The surface covered by the binder is a mostly helical patch of prolines, tyrosines and charged residues on a Fur family zinc uptake transcriptional regulator from Novispirillaceae. The binder is an 86-residue miniprotein that meets it mainly with β-strands. None of these binders has been made or assayed; all structures and binding effects are computed.

Target sequence: MPPVPPSADEEGLFPPPHHDHDHCRHDALRRAEDVCARQGARLTQARREVLDLLWADHRPVSAYDLLHRLNADGRKAAPPVVYRALDFLIEHGLAHRLNSLNAFIGCAHIGGEHGAQFFICRECGQVAETRSPDIDSAIRAAGAELGFRVQAPVVEVEGICPACSGGAP

Starting binder: GKKSRIYFVYDREKSGITMKDIYDRGFLAKKKLKRNGYSEADVWVDNGIIIIPSANEYLEKIIEIFKDDIDRVEKVDDDYVAYMKN

Structure prediction before any mutation:
Amino acid sequence: MPPVPPSADEEGLFPPPHHDHDHCRHDALRRAEDVCARQGARLTQARREVLDLLWADHRPVSAYDLLHRLNADGRKAAPPVVYRALDFLIEHGLAHRLNSLNAFIGCAHIGGEHGAQFFICRECGQVAETRSPDIDSAIRAAGAELGFRVQAPVVEVEGICPACSGGAP
Amino acid sequence: GKKSRIYFVYDREKSGITMKDIYDRGFLAKKKLKRNGYSEADVWVDNGIIIIPSANEYLEKIIEIFKDDIDRVEKVDDDYVAYMKN
Repeated sequence: MPPVPPSADEEGLFPPPHHDHDHCRHDALRRAEDVCARQGARLTQARREVLDLLWADHRPVSAYDLLHRLNADGRKAAPPVVYRALDFLIEHGLAHRLNSLNAFIGCAHIGGEHGAQFFICRECGQVAETRSPDIDSAIRAAGAELGFRVQAPVVEVEGICPACSGGAP
Repeated sequence: GKKSRIYFVYDREKSGITMKDIYDRGFLAKKKLKRNGYSEADVWVDNGIIIIPSANEYLEKIIEIFKDDIDRVEKVDDDYVAYMKN
């Protein structure tokens, strides 16, 4: 019997009120260390720091804001430090670029088999990440009807999260 | 291979330069590159930073094209940061 996979809805969901971000940040760093070890890649201090900032409050962060936050203690890191760290994190499935926001988030479902879908709250900026095989399959089927080979689906959905809607559907 | 990038950085807090100003400057940079024979060069505008993502063998020529707009240039590994005049 294969082991029961981890619950997909424990990470990537909209965080509940009073969510413990420190726990999520530590989990993200641990997973990144494991991924890098398996892939023979080096999780440098800069890459580690940028990843940690991406998980600080479950909100997308621009490269400019990342640079500002990285330099909050008086360091004078230049833009390539951030952009090259983001390149690395995205290449290794540890972060995602959100095209509609020109911003970045940490990946909740590292190593996921299906394409990701991002649900973005327009009120608070929180983002949930899902990997629905039904949505992924529908996109690929529509592409096939057009004779189009889907290589990189981009699914970003704007709406209102449970906290901002007051729990109302 | 990995391509060298040039980053054009503005001091927005001291200069009063807006995001609209930076988008306009990115558009003008693309036009200036085209006028100087680099019509294939990309220019990205990302949150107040103008990026020329594939500068490799044309680095010195691109810096020369924009020399009157640049205060100083800093090398960071294989990338270059041009700190721009207001």

Target P79, P80, Y83, R84 and D87 form the helical middle of the patch, with Y64, R97 and N102 nearby. Below, residues belong to the binder unless marked as the target's. Each mutant is built on the current lead, the best design so far, and compared with it.

Q: What do R12M, D46E and I51R do? R12 grazes target Y64, D46 hydrogen-bonds to target Y83 and N102, and I51 rests against target Y83.

A: Predicted affinity is much lower. E46 gains a salt bridge to target R97, but the hydrogen bonds from positions 46 and 47 to target N102 disappear, and V9 leaves target P79. Longer side chains may fit poorly around target Y83.

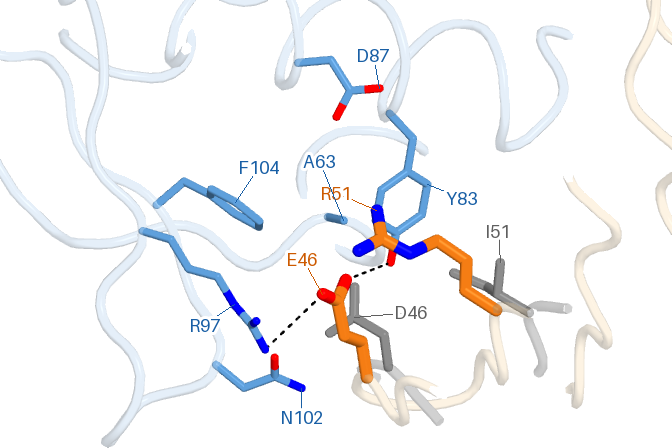
D46E and I51R near target Y83, R97 and N102, with old side chains gray, new ones orange and target residues blue. Throughout, dashed lines are the polar contacts of just the one model drawn; the text goes by what most predictions agree on, which may be fewer bonds.

Q: How does a mutant with S4A, R5Y and I49M fare? S4 brushes target R84. R5 lies against that same arginine and forms a salt bridge with target D87, while I49 contacts target P79 and Y83.

A: It scores far below the current lead and has no reliable docked position. Tyrosine cannot form the salt bridge, which is one possible cause.

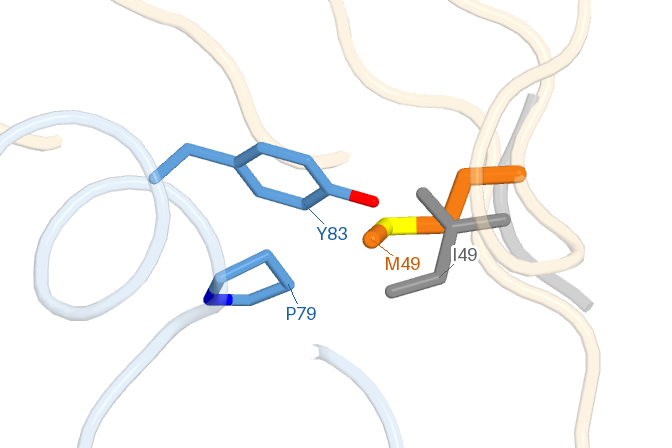
I49M beside target P79 and Y83.

Q: What about R5K, Y7F and E74R? R5 pairs with target D87, Y7 covers target P79, P80 and Y83, and E74 skims target A78.

A: The set is predicted to destabilize the complex severely, leaving its geometry uncertain. Lysine keeps the charge and phenylalanine the ring, so arginine's broad guanidinium group or tyrosine's hydroxyl may matter.

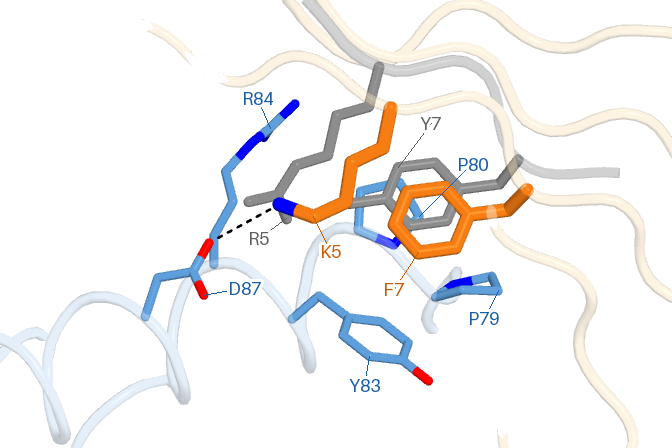
Y7F and R5K with target P79, P80, Y83, R84 and D87.

Q: What follows from R5L, R12K and I51L? The old residues respectively bridge to target D87, graze target Y64 and lean on target Y83.

A: Predicted affinity is far lower, and no clear binding arrangement emerges. Leucine at position 5 offers the target's aspartate neither charge nor a hydrogen bond, though the other replacements may contribute.

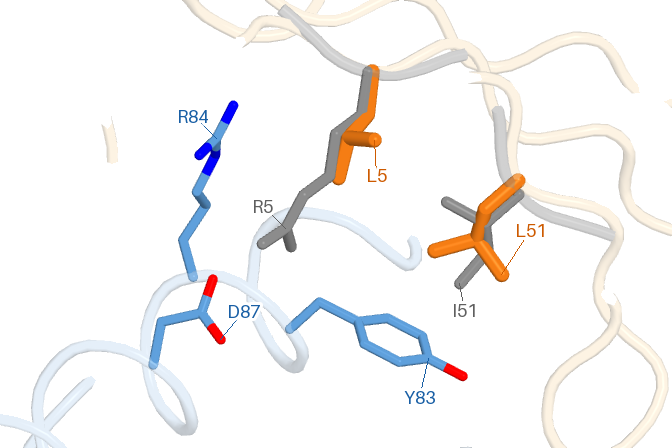
R5L and I51L near target Y83, R84 and D87.

Q: How do K3M, R5Y and Y7F combine? K3 has a backbone hydrogen bond with target R84, R5 pairs with target D87, and Y7 lies over the target's two prolines.

A: The mutant scores far below the current lead and cannot be placed reliably. Removing two positive charges near target D87 is a plausible cause.

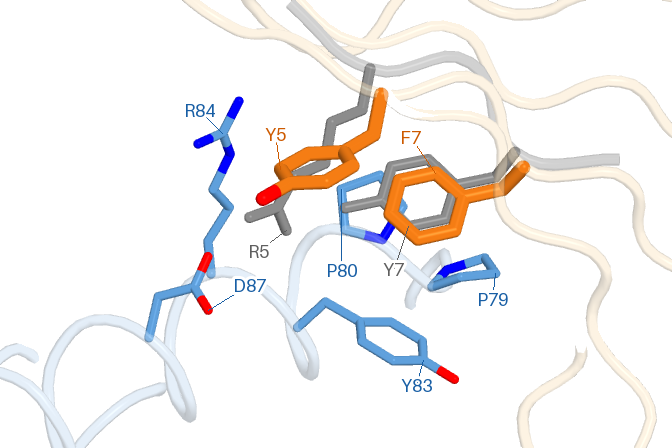
Y7F and R5Y with target P79, P80, Y83, R84 and D87.

Q: What happens with K2G, Y7F and N47S? K2 brushes target R84, and Y7 covers target P79, P80 and Y83. N47 touches target S62 and hydrogen-bonds to the backbone of target N102.

A: Predicted affinity is lower. F7 keeps the tyrosine's partners, S47 contacts target Y64 instead of its former neighbors, and R5 stops packing on target R84. The missing hydroxyl could matter, but no hydrogen bond from Y7 to the target supports that idea.

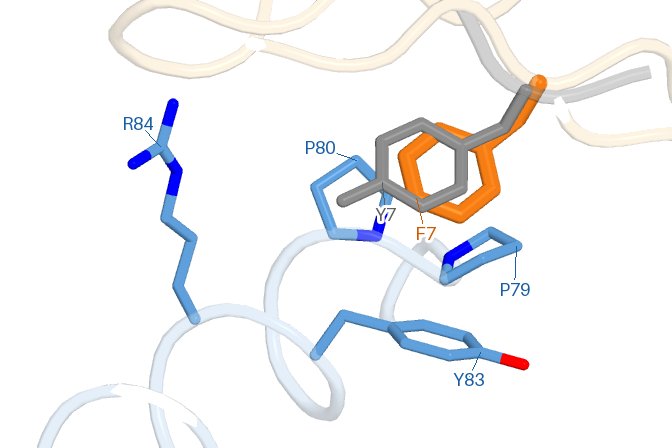
Y7F against target P79, P80, Y83 and R84.

Q: What is the effect of R35K, G48P and N56A? R35 and N56 sit in helices and G48 in a loop, none in steady contact with the target.

A: They are predicted to stabilize the complex, and all three carry forward in the current lead. P48 packs against target Y64, although N47 loses its contacts with target S62 and N102. Proline may help by stiffening the loop and offering a nonpolar surface to the aromatic ring, but its effect is not isolated.

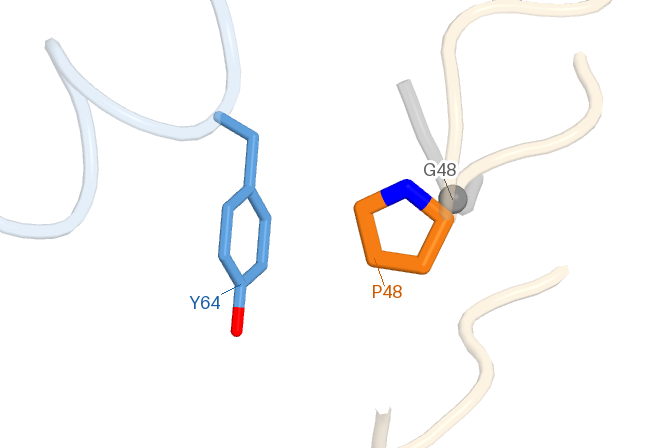
G48P beside target Y64.

Q: Where do R5Y, Y7F and V76H leave the design? R5 bridges to target D87, while Y7 and V76 both touch target P80.

A: It scores far below the current lead. Y5 hydrogen-bonds to target D87, F7 keeps its partners, and H76 touches target A78 as well as P80. A neutral hydrogen bond may be a poor substitute for the salt bridge.

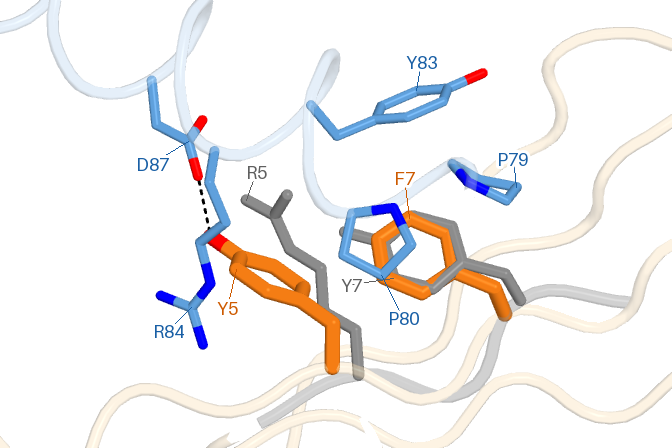
Y7F and R5Y with target P79, P80, Y83, R84 and D87.

Q: What if R5Y and Y7F come with I49M? R5 pairs with target D87, and Y7 and I49 share target P79 and Y83.

A: A large destabilization is predicted, with no dependable model of the complex. Altering the charge pair and the central packing together probably disturbs both.

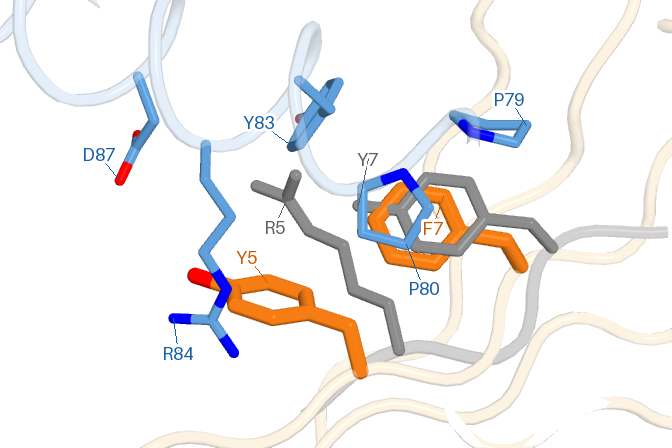
Y7F and R5Y near target P79, P80, Y83, R84 and D87.

Q: How does a mutant with Y7F, G26A and I49M compare? Y7 and I49 lie against target P79 and Y83, while G26, in the first helix, has no steady contact.

A: Predicted affinity is lower. M49 reaches target Y64 but gives up target Y83. R5 shifts its packing from target R84 to Y83, and K3 gains a salt bridge to target D87. Flexible methionine may hold the center less firmly, though Y7F could also be responsible.

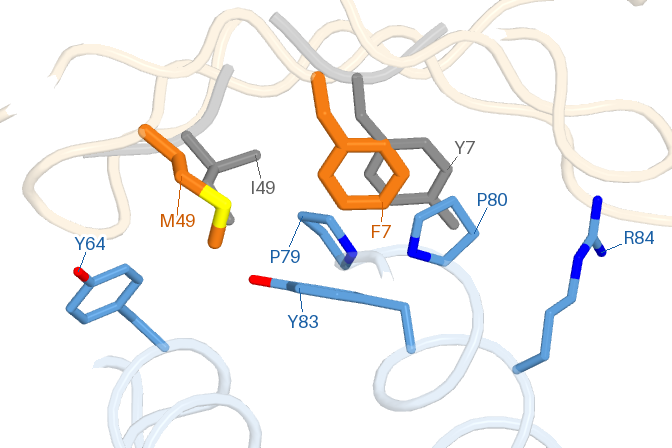
Y7F and I49M with target Y64, P79, P80, Y83 and R84.

Q: What comes of D46E, P48G and I51V? D46 hydrogen-bonds to target Y83, P48 rests on target Y64, and I51 touches target Y83.

A: The mutant scores below the current lead. E46 touches target Y83 and N102 without the hydrogen bond, G48 has no steady contact, and V51 keeps its partner. New contacts from W44 to target Y83 and from N47 to target Y64 apparently fail to compensate.

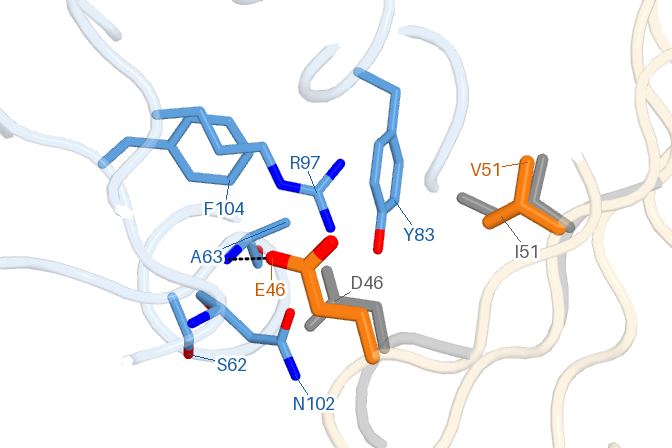
D46E and I51V near target Y83, R97 and N102.

Q: And D46E with V76E and V81I? D46 hydrogen-bonds to target Y83, V76 contacts target P80, and V81 contacts both target prolines.

A: These replacements are predicted to destabilize the complex greatly. E46 keeps the hydrogen bond and bridges to target R97, and W44 meets target Y83. However, I49 loses target Y83 and I81 touches only target P80. E76 puts a charge beside that nonpolar proline, which may be costly.

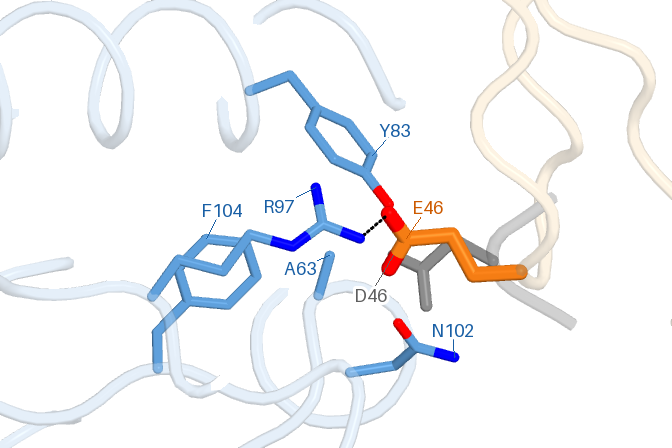
D46E near target Y83, R97 and N102.

Q: What do D46S, I51S and V76P bring? D46 and I51 both contact target Y83, and V76 lies on target P80.

A: Predicted affinity is much lower, with no trustworthy binding geometry. Small serines probably leave the target's tyrosine poorly covered, and proline, lacking a backbone NH, may disrupt its strand.

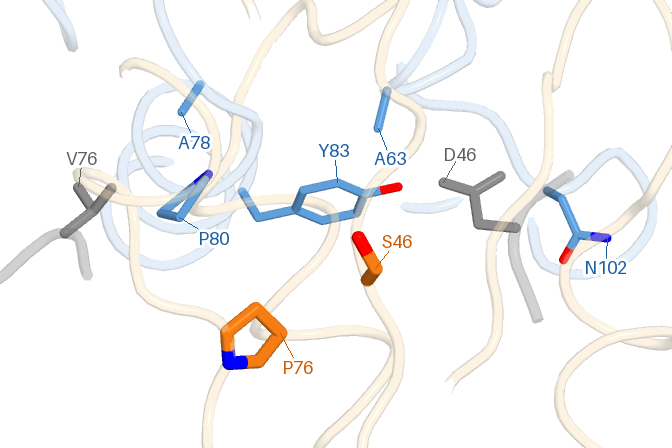
D46S and V76P, overlaid on the earlier design's pose, near target A78, P80, Y83 and N102.

Q: How do Y23Q, I49F and E74Y turn out? Y23 grazes target N102, I49 contacts target P79 and Y83, and E74 skims target A78.

A: The mutant scores above the current lead and takes its place, keeping all three replacements. F49 retains target P79 and Y83 and adds target Y64, although V81 loses target P79. Neither Q23 nor Y74 makes steady contact, so the likeliest source of the gain is a rigid aromatic ring spanning the target's proline and tyrosines.

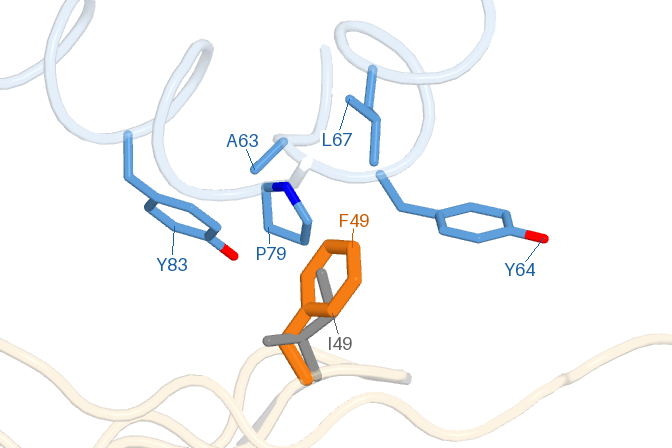
I49F among target A63, Y64, L67, P79 and Y83.

Q: What is the result of R5Y, F49M and Y74E? R5 pairs with target D87, F49 spans target Y64, P79 and Y83, and Y74 has no steady partner.

A: Predicted affinity is far lower, and the binder's placement is unresolved. Losing the salt bridge, the ring at position 49, or both could explain it.

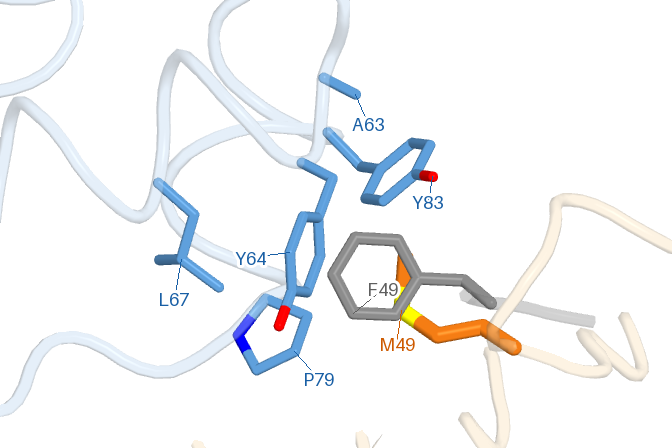
F49M among target A63, Y64, L67, P79 and Y83.

Q: What about R5K, D79S and Y83E? R5 bridges to target D87, and D79 touches target P80 and bridges to target R84. The binder's own Y83 brushes target A78 and P79.

A: The complex is predicted to be strongly destabilized. K5 keeps the salt bridge but no longer lies against target R84, and S79 and E83 make no steady contact. D77 takes over the pairing with target R84, while K3 loses its backbone hydrogen bond. Preserving the charge pairs appears insufficient without the surrounding fit.

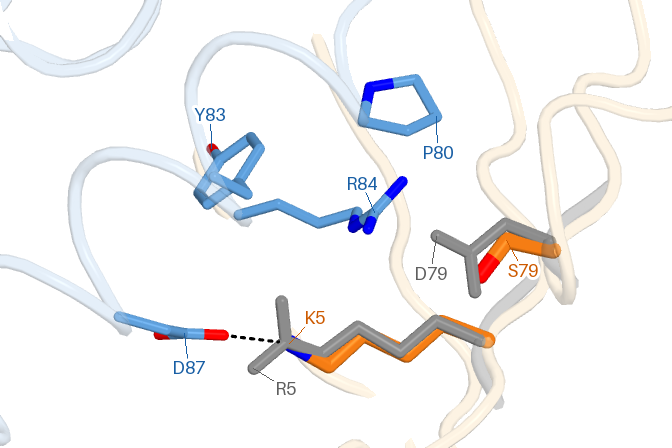
R5K and D79S with target P80, Y83, R84 and D87.

Q: How do R5Y and Y7F fare alongside S54D? R5 contacts target R84 and D87, Y7 covers target P79, P80 and Y83, and S54 has no steady contact.

A: The mutant scores far below the current lead. F7 keeps its partners, but Y5 retains only a hydrogen bond to target D87. This again suggests that position 5 favors arginine.

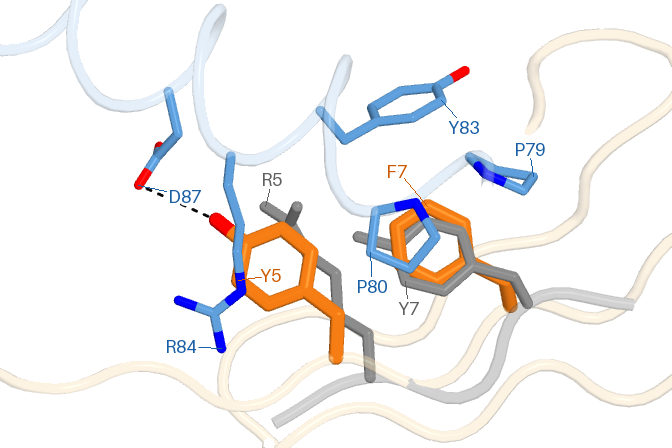
Y7F and R5Y beside target P79, P80, Y83, R84 and D87.

Q: What happens with N47D, V81K and Y83M? N47 grazes target Y64, V81 rests on target P80, and binder Y83 brushes target A78 and P79.

A: Predicted affinity is much lower, and no convincing complex forms in the model. A charged lysine against the target's nonpolar proline is a reasonable suspect.

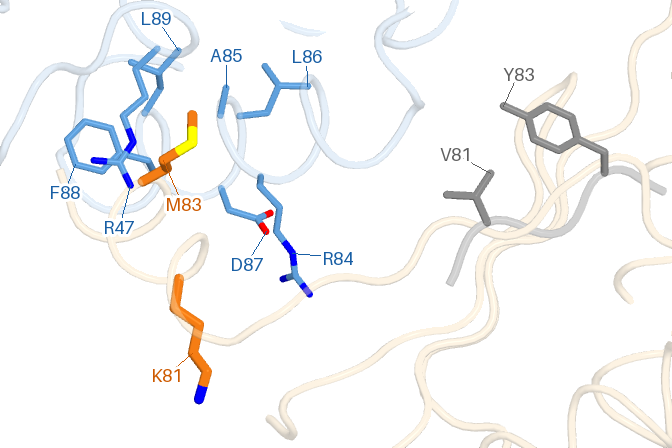
Y83M and V81K, overlaid on the earlier design's pose, with target R84, D87 and nearby residues.

The best design overall carries Y23Q, R35K, G48P, I49F, N56A and E74Y. It scores above the starting binder, and its interface is predicted with confidence.

Final binder: GKKSRIYFVYDREKSGITMKDIQDRGFLAKKKLKKNGYSEADVWVDNPFIIIPSAAEYLEKIIEIFKDDIDRVYKVDDDYVAYMKN

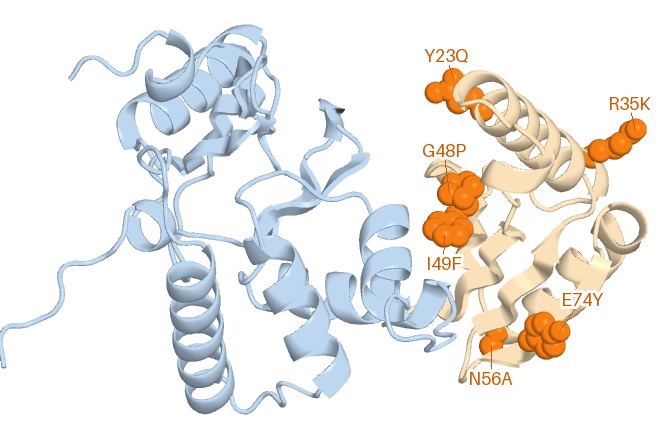
The final complex, with the target pale blue, the binder pale orange and side chains that differ from the start as orange spheres.

For this target, the predictions favor close packing over its proline and tyrosine rings. Aromatic Y7 and F49 cover target P79 and Y83, F49 and P48 meet target Y64, and I51 leans on target Y83. The small nonpolar V76 and V81 suit target P80. Polar contacts border this center: the short acid D46 hydrogen-bonds to target Y83, R5 pairs with target D87, and D79 and the backbone of K3 engage target R84.

Because the replacements come in groups, each preference is an inference. Every mutant that replaces R5 scores far lower, even with lysine, and every one carrying Y7F or methionine at position 49 scores lower. The predictions also argue against lengthening or shortening D46, replacing I51, putting charges against target P80, or putting proline in the strand at position 76.